# Minibinder variants against a Pediococcus acidilactici transposase family protein

Target, a transposase family protein from Pediococcus acidilactici (possibly a single domain): MSTKTQLKTDNNISRTVITQDYVLKSDSNIKILKVLEESKTFRTIGKLAYRLTTCSYCHQHSMVKKGFRTVYIRDIPFNNKPVIIQLAKQRFLCCACHHSIIAQT

Starting binder: QKITEYDFKLLDYKLFKSDDGKYLEADLEVKDSNGNIRYYDLYLEFDGNDFRVLKSKVTDENGNPVKVFTTLFELLVRAIIIIINQ

Here is the predicted structure of the unmutated complex.
């Protein structure tokens, strides 16, 4: 893994990142699966999912995946076309206490 | 009714932002539709409405430069930032 020290050579750029420590960190739970260029829009298809086995409410190892909830997020335009992010968030259900959780970043 | 599909899989990413928020470096690990792993190193400028790619380098798993179609990079980086901030 290479060390990052600066983003750009401008004298006003001051952030230094020596290792994997940086302002925004990777979240491997986010997948971008495809981009669709339609006649009037760009649509980016994403997925937010991870493994979750322990319920935060009842503490049993009883969480299961239970489908997805899709949300639509407007982004700023690209090439004068609106951009919509279509994000599938993993749903989880506790089989013991029946609380449900939607995947979070 | 034209639809163009860009099929790929973002496996991992790292973002580095300048203190003034005008510049971003994005390191991306991407699997293309043929199963090839590509490492993208993108240097971007935010112009108030959009990200502009100032510099890009794309390599294979061995660090060898490869040429790829690059028009999607701004959309990828924008989507990551939006989803993180959900």
């Amino acid at each position: 893994m290479s060390t990052k020290t600066q983003l750009k050579t401008d004298n006003n750029i001051s952030r230094t990142v020596i290792t994997q420590d940086y302002v925004l960190k990777s979240d491997s739970n986010i997948k971008i699966l495809k981009v669709l260029e339609e006649s009037k829009t760009f649509r980016t298809i994403g997925k937010l999912a991870y493994r979750l086995t322990t319920c935060s409410y009842c503490h049993q190892h009883s969480m299961v995946k239970k489908g997805f909830r899709t949300v639509y997020i407007r982004d700023i335009p690209f090439n004068n076309k609106p951009v919509i992010i279509q994000l599938a968030k993993q749903r989880f259900l506790c089989c013991a206490c029946h609380h449900s959780i939607i995947a979070q970043t | 009714q034209k639809i163009t599909e860009y099929d790929f899989k973002l496996l991992d990413y790292k973002l580095f932002k300048s203190d003034d928020g005008k510049y971003l470096e994005a390191d991306l690990e991407v699997k293309d539709s043929n199963g090839n792993i590509r490492y993208y190193d993108l240097y971007l400028e935010f112009d108030g409405n959009d990200f502009r790619v100032l510099k890009s380098k794309v390599t294979d798993e061995n660090g060898n430069p490869v040429k790829v179609f690059t028009t999607l990079f701004e959309l990828l980086v924008r989507a990551i930032i939006i989803i993180i901030n959900q």

All structures and changes in binding described here were computed, and none was measured.

Variant 1. F16R, D19K and F46P, made in the starting binder, were predicted to boost binding greatly. In the fourth binder strand, F46 had lacked a steady contact, whereas P46 rested against target helix residue I18. R16 traded a faint contact with target Y22 for one with L24, and loop position 19 remained unengaged. The binder shifted, and its second strand gained hydrogen bonds to target K31 and K25, although some side-chain packing was lost. Better strand pairing and the new nonpolar contact may both have contributed. This variant became the baseline.

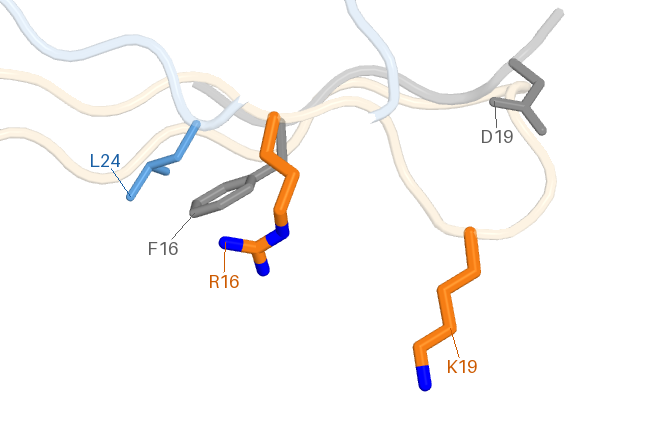
F16R and D19K near target L24, with the old binder laid onto the new pose, old side chains in gray, new ones in orange and target residues in blue. Here and below, any dashes link polar atoms that lie close in one sampled model; the description keeps to bonds found in a majority of the models.

Variant 2. With K2F, F8W and Y13D, computed binding fell sharply. In the second binder strand, Y13 had lain against target S26, D27 and I30. D13, short and charged, instead met target V23 and L24 in a different binding arrangement. Loop residue W8 left target V35 for D27 and I30, and F2 had no steady partner. Losing the ring at 13 or enlarging the one at 8 may have displaced the binder. The baseline was kept.

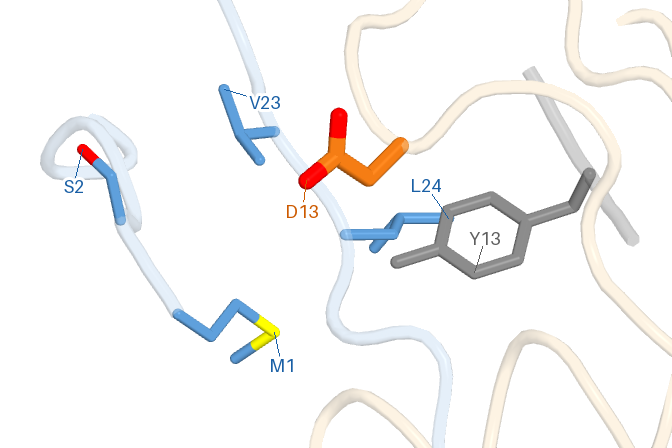
Y13D with target M1, S2, V23 and L24, the old binder laid onto the new pose.

Variant 3. N49W and A79Y gave a far poorer predicted binder, which was discarded. No reliable complex could be modelled. Binder loop residue N49 had contacted target I76, while A79, in the binder helix, had sat just within reach of target I32, T44 and I85. Large aromatic rings may not have fitted at one or both sites.

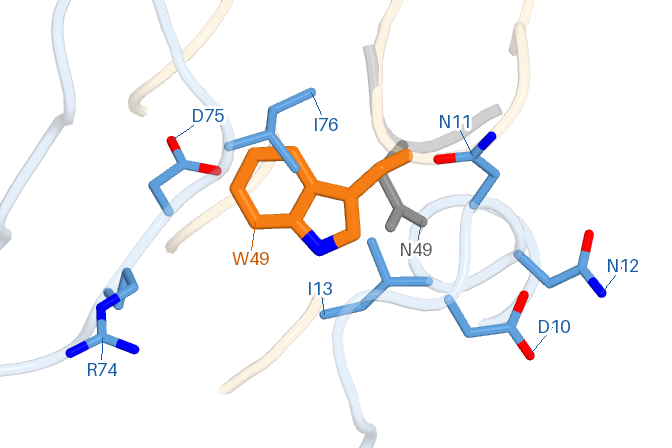
N49W near target N11, I13, D75 and I76, with the variant laid onto the baseline pose.

Variant 4. I3H and Q86Y were predicted to weaken binding substantially and were not retained. Near the binder's N-terminus, I3 had made a hydrophobic contact with target L36, but the more polar H3 only grazed E37. At the C-terminus, Y86 kept the contact of Q86 with target I73 and added V71. That extra surface apparently did not offset the losses, which included hydrogen bonds to target E37 and K31 and the contact between binder P46 and target I18.

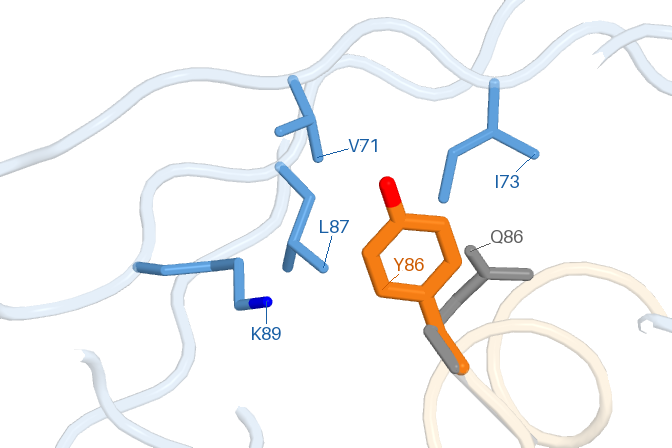
Q86Y with target V71, I73, L87 and K89.

Variant 5. The modelled interaction became much weaker with I3L, L10R and A79D, and the binder's placement was uncertain. Binder I3 had touched target L36, and strand residue L10 had met target I32 through both backbone hydrogen bonding and side-chain packing. R10 and D79 each put a charge at a position facing I32, probably a costlier change than the conservative one at position 3. The baseline stood.

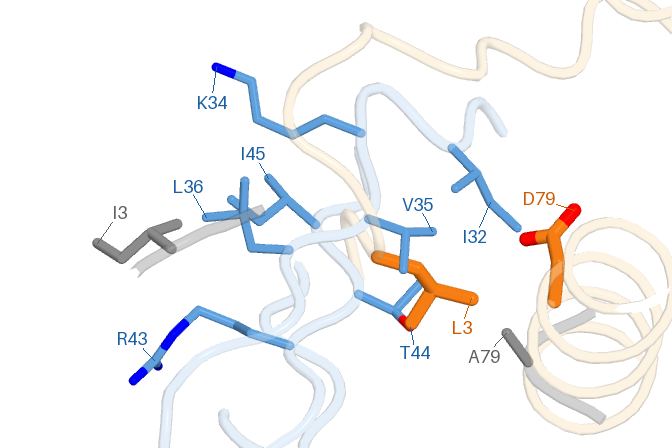
I3L and A79D near target I32, L36 and T44, with the variant laid onto the baseline pose.

Variant 6. K9H and L11M were predicted to strengthen binding. Both lay in the second binder strand and preserved the existing contacts: H9 leaned on target L33 as K9 had, and M11 kept the backbone hydrogen bond to target K31. Binder F8 lost its packing against target V35. These contacts did not explain the gain. The variant became the baseline.

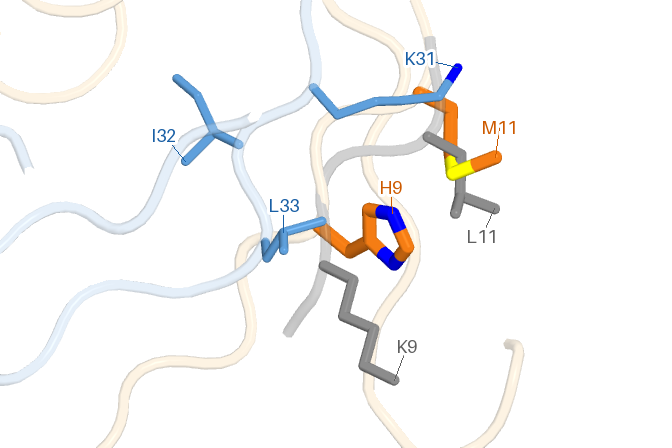
L11M and K9H with target K31, I32 and L33.

Variant 7. K2E and R78E were predicted to diminish binding severely, and no dependable complex emerged. Binder K2 had only skirted target E37, E38 and S39. Helix residue R78, by contrast, had formed a salt bridge with target D75, lain against I76 and hydrogen-bonded to its backbone. Both edits put negative charge near acidic target residues, with probably more to lose at 78. Neither was kept.

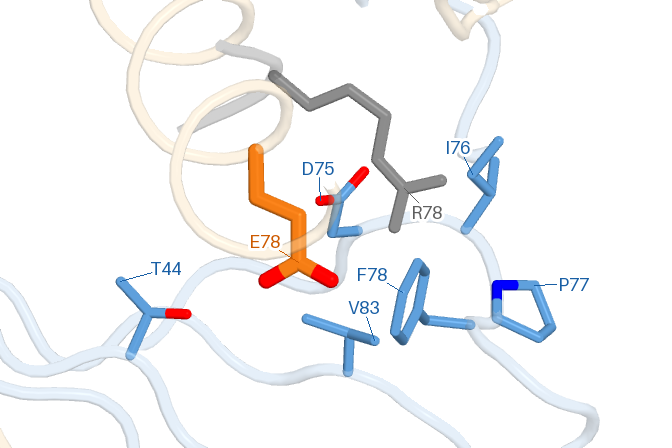
R78E near target D75, I76, P77 and F78, with the variant laid onto the baseline pose.

Variant 8. Combining L10I, K17L and R78V sent computed binding steeply down and left the binder without a credible position. Binder strand residue K17 had contacted target I18 and T19 and hydrogen-bonded to the I18 backbone. Neither leucine at 17 nor valine at 78 could supply the polar side-chain bonds of the residue it replaced. Branching at position 10 may also have altered the fit against target I32. The baseline was unchanged.

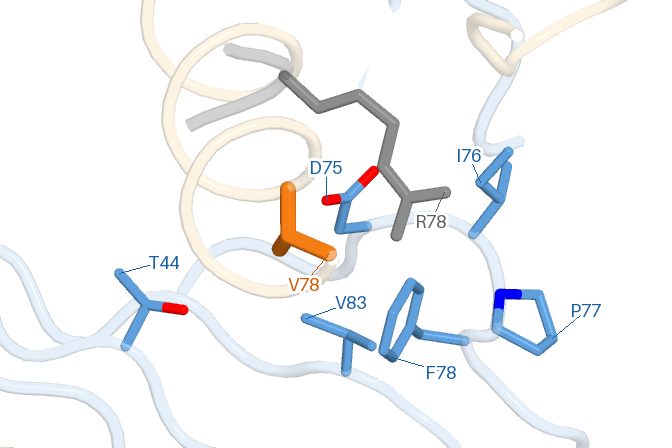
R78V near target D75, I76, P77 and F78, with the variant laid onto the baseline pose.

Variant 9. F8T with A79F produced a much poorer predicted binder and was set aside. F8 had brushed target I32, L33 and K34, and A79 had lightly touched I32, T44 and I85; neither replacement held a steady contact. The binder moved, losing the packing of R78 against target D75 and of L72 against target F78, as well as the hydrogen bond from K17 to target I18. The ring at 79 may have pushed the helix out of place.

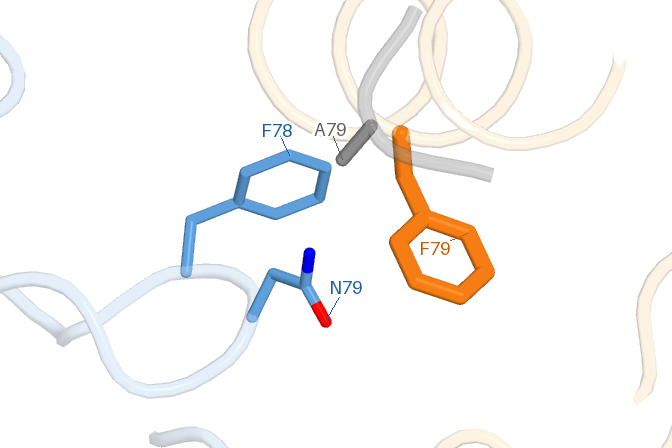
A79F with target F78 and N79, the old binder laid onto the new pose.

Variant 10. F8L and D50S left predicted binding essentially unchanged. L8 made the same light contacts as F8 and also just reached target V35. In the fifth binder strand, S50 touched target I76 more faintly than D50 had. Unless the edits cancelled each other, neither the ring at 8 nor the charge at 50 was essential. The baseline was retained.

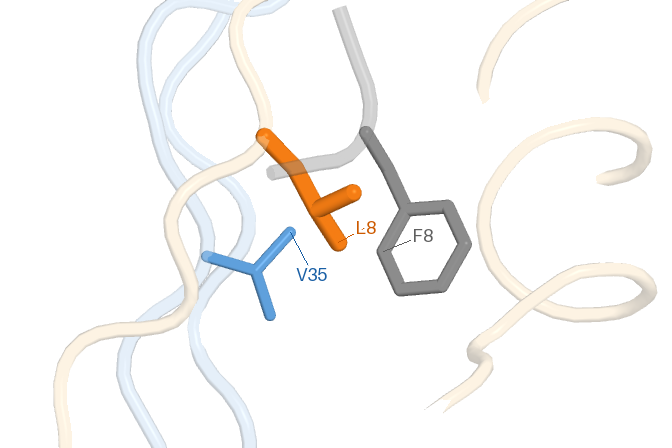
F8L with target V35.

Variant 11. E5K and the reversion R16F were predicted to weaken binding greatly, and the complex could not be modelled with confidence. In the first binder strand, E5 had lain against target K34 and L36 and formed a salt bridge with K34. Lysine would turn that attraction into repulsion. This seemed the likelier cause, since R16 had only grazed target Y22 and the starting binder had docked with F16. Both edits were dropped.

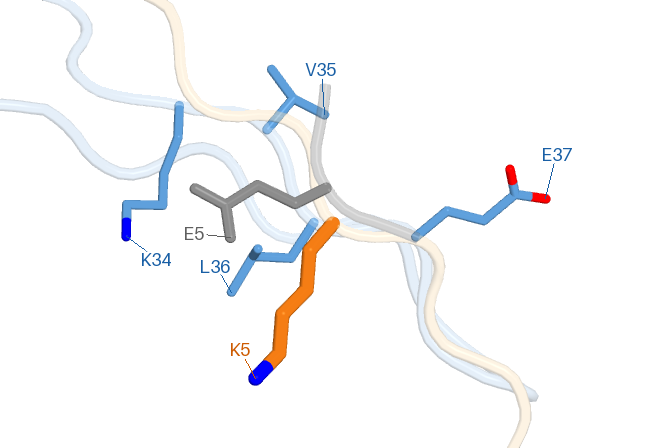
E5K near target K34, V35, L36 and E37, with the variant laid onto the baseline pose.

Variant 12. Computed binding went down with Y6F, L24R and E74V, so the baseline remained. In the first binder strand, F6 preserved backbone pairing with target V35 but lost the side-chain packing there and, lacking a hydroxyl, the hydrogen bond to target E37. Binder position 24 had no steady contact before or after, and V74 lost the slight contact of E74 with target F78. The binder also shifted, giving up contacts with target I30 and I18. The missing hydroxyl was one plausible contributor.

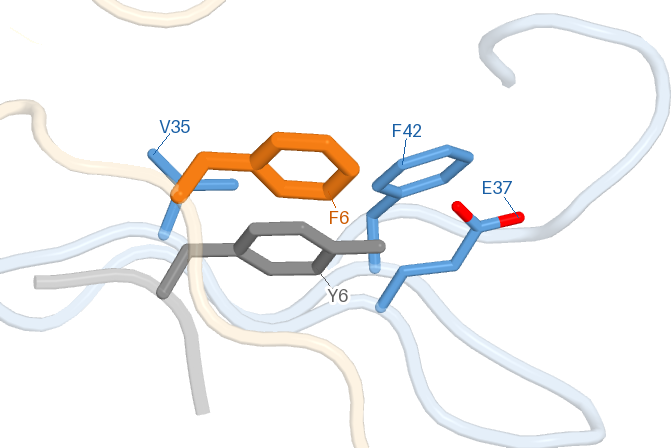
Y6F with target V35, E37 and F42.

Variant 13. F8V and Y13F gave a better predicted binder. The smaller V8 settled against target V35, replacing the glancing contacts of F8. Y13 had packed only against target I30 in the baseline, whereas F13 also covered S26 and D27 and made a backbone hydrogen bond to S26. Tyrosine had made those contacts in earlier designs, so the pair may have restored a close fit, with no need for the hydroxyl. This variant became the baseline.

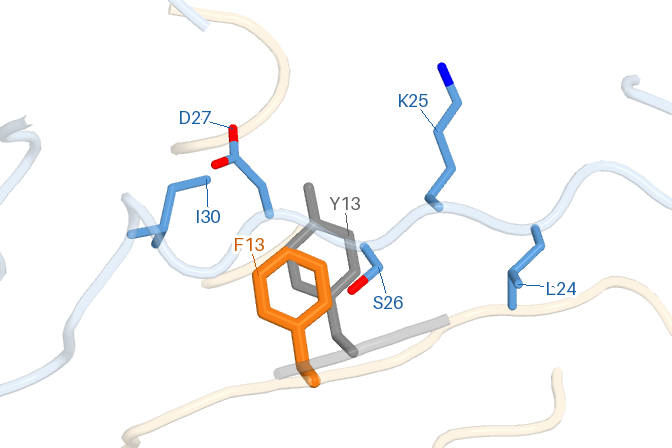
Y13F with target L24, K25, S26, D27 and I30.

Variant 14. The modelled interaction was far weaker with R78N and A79G, and no trustworthy binding arrangement was found. In the baseline, binder R78 had paired with target D75 and hydrogen-bonded to the backbone of I76 and P77, while A79 had nestled against target I85. Asparagine lacked the reach and charge of arginine. Glycine removed the methyl group and may have loosened the helix. The edits were not kept.

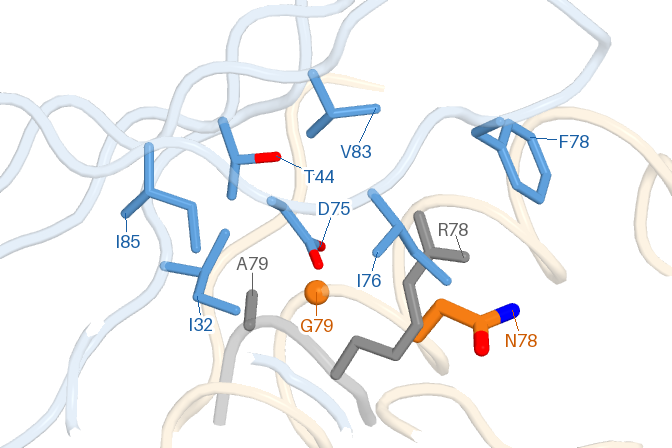
R78N and A79G near target D75, I76 and I85, with the variant laid onto the baseline pose.

Variant 15. K2T and F13L were predicted to diminish binding and were discarded. T2 skirted target E37, E38 and S39 just as K2 had. L13 lost the contacts of F13 with target S26, D27 and I30 and only brushed L24 and K25. Nearby, binder M11 and L15 lost their backbone hydrogen bonds to target K31 and K25, suggesting that the ring had helped seat the whole strand.

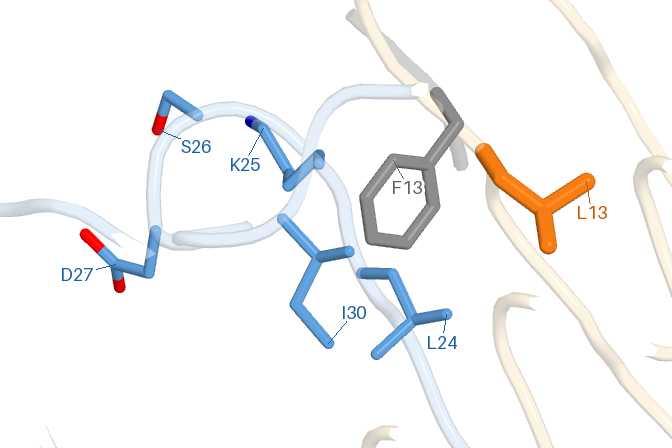
F13L with target L24, K25, S26, D27 and I30.

Variant 16. Y6E, L75A and L76I lowered computed binding drastically, leaving the binder's location unresolved. Binder Y6 had engaged target V35 and E37. In the helix, L75 had filled a hydrophobic patch formed by target V35, F78 and V83, and L76 had met target I32. Glutamate at 6 would be expected to repel E37, alanine to leave a cavity, and isoleucine to suit a helix less well than leucine. Their effects could not be separated, and the baseline stood.

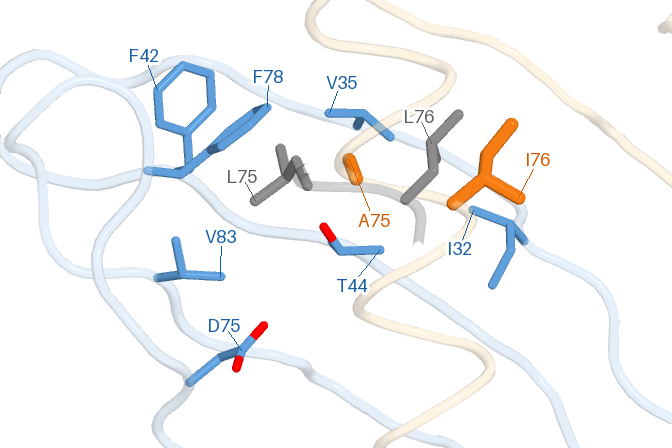
L75A and L76I near target I32, V35, F78 and V83, with the variant laid onto the baseline pose.

Variant 17. R78I with A79V was predicted to weaken binding by a wide margin. I78 rested against target F78 in place of the salt bridge and hydrogen bonds of R78, and V79 met target T44 instead of I85. The binder shifted and lost other contacts with target V35, K31 and I76. Nonpolar packing apparently could not replace the polar network of arginine, though the added bulk at 79 may also have mattered. Neither edit was carried forward.

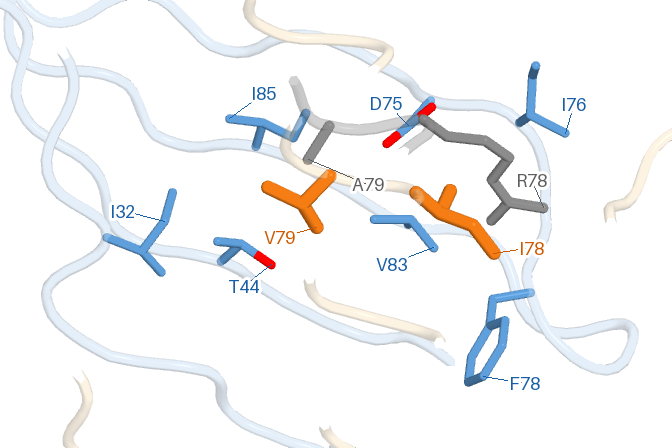
R78I and A79V with target T44, D75, I76, F78 and I85.

Variant 18. L15R and Q86K made a far poorer predicted binder, which was not adopted. In the second binder strand, R15 kept the backbone pairing of L15 with target K25 and added contacts with K25 and L24. K86 touched target I73 and L87 as Q86 had. The binder moved, gaining some contacts but losing those of I3 with target L36 and V8 with target V35. Positive charges near target K25 and K89 may have been unfavorable, but the contacts did not clearly explain so large a drop.

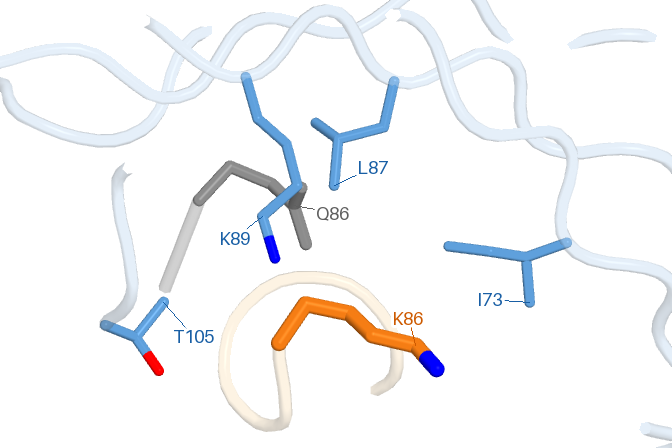
Q86K with target I73, L87, K89 and T105, the old binder laid onto the new pose.

Variant 19. With F13L and K17Y, the modelled interaction weakened, and the baseline was kept. L13 touched target S28 and I30 but lost S26 and D27. Y17 left target I18 to pair with the V23 backbone and lie against K25. The shifted binder gained contacts around target D21 and Y22 while losing others at L33 and I76. As in variant 15, leucine seemed to hold this strand in place less well than phenylalanine.

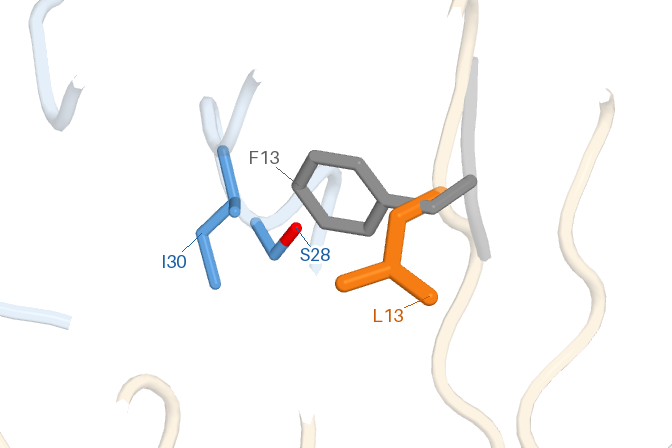
F13L with target S28 and I30, the old binder laid onto the new pose.

The best design overall was variant 13, which carried F8V, K9H, L11M, Y13F, F16R, D19K and F46P. Its complex was modelled with confidence, and it was predicted to bind far better than the starting binder.

Final binder: QKITEYDVHLMDFKLRKSKDGKYLEADLEVKDSNGNIRYYDLYLEPDGNDFRVLKSKVTDENGNPVKVFTTLFELLVRAIIIIINQ

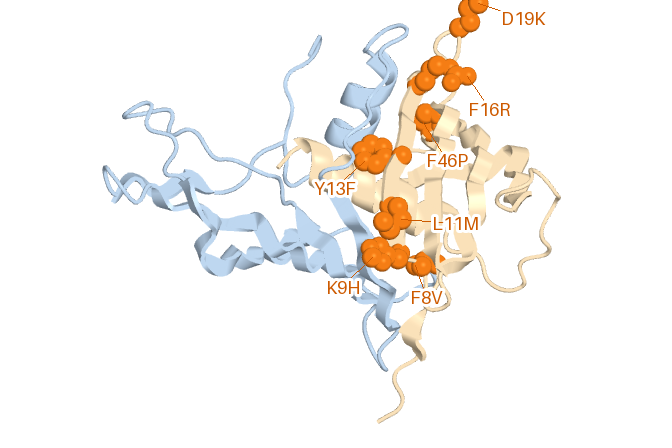
The whole final complex, with the target in pale blue, the binder in pale orange and side chains that differ from the start as orange spheres.

Because every variant combined edits, preferences at single positions remained inferences. The predictions favored binder strands that paired through the backbone with target K25, I32, V35 and E37. Along those strands, they favored a nonpolar residue at 3 against target L36, glutamate at 5 opposite K34, tyrosine at 6 beside E37, and leucine at 10 against I32. An aromatic ring suited position 13, over target S26, D27 and I30, while an aliphatic residue sufficed at 8. Binder K17 and P46 extended the interface to target I18.

In the helix, the predictions favored leucines at 75 and 76 against the hydrophobic face of the target, arginine at 78 to pair with target D75, and alanine at 79 beside I85. Binder I81, I82 and I83 added nonpolar contacts but were never varied. Every variant that replaced R78 or A79 was a far poorer predicted binder. The predictions also argued against losing the ring at 13, placing charge against target I32, and setting like charges opposite target K34, E37 or D75.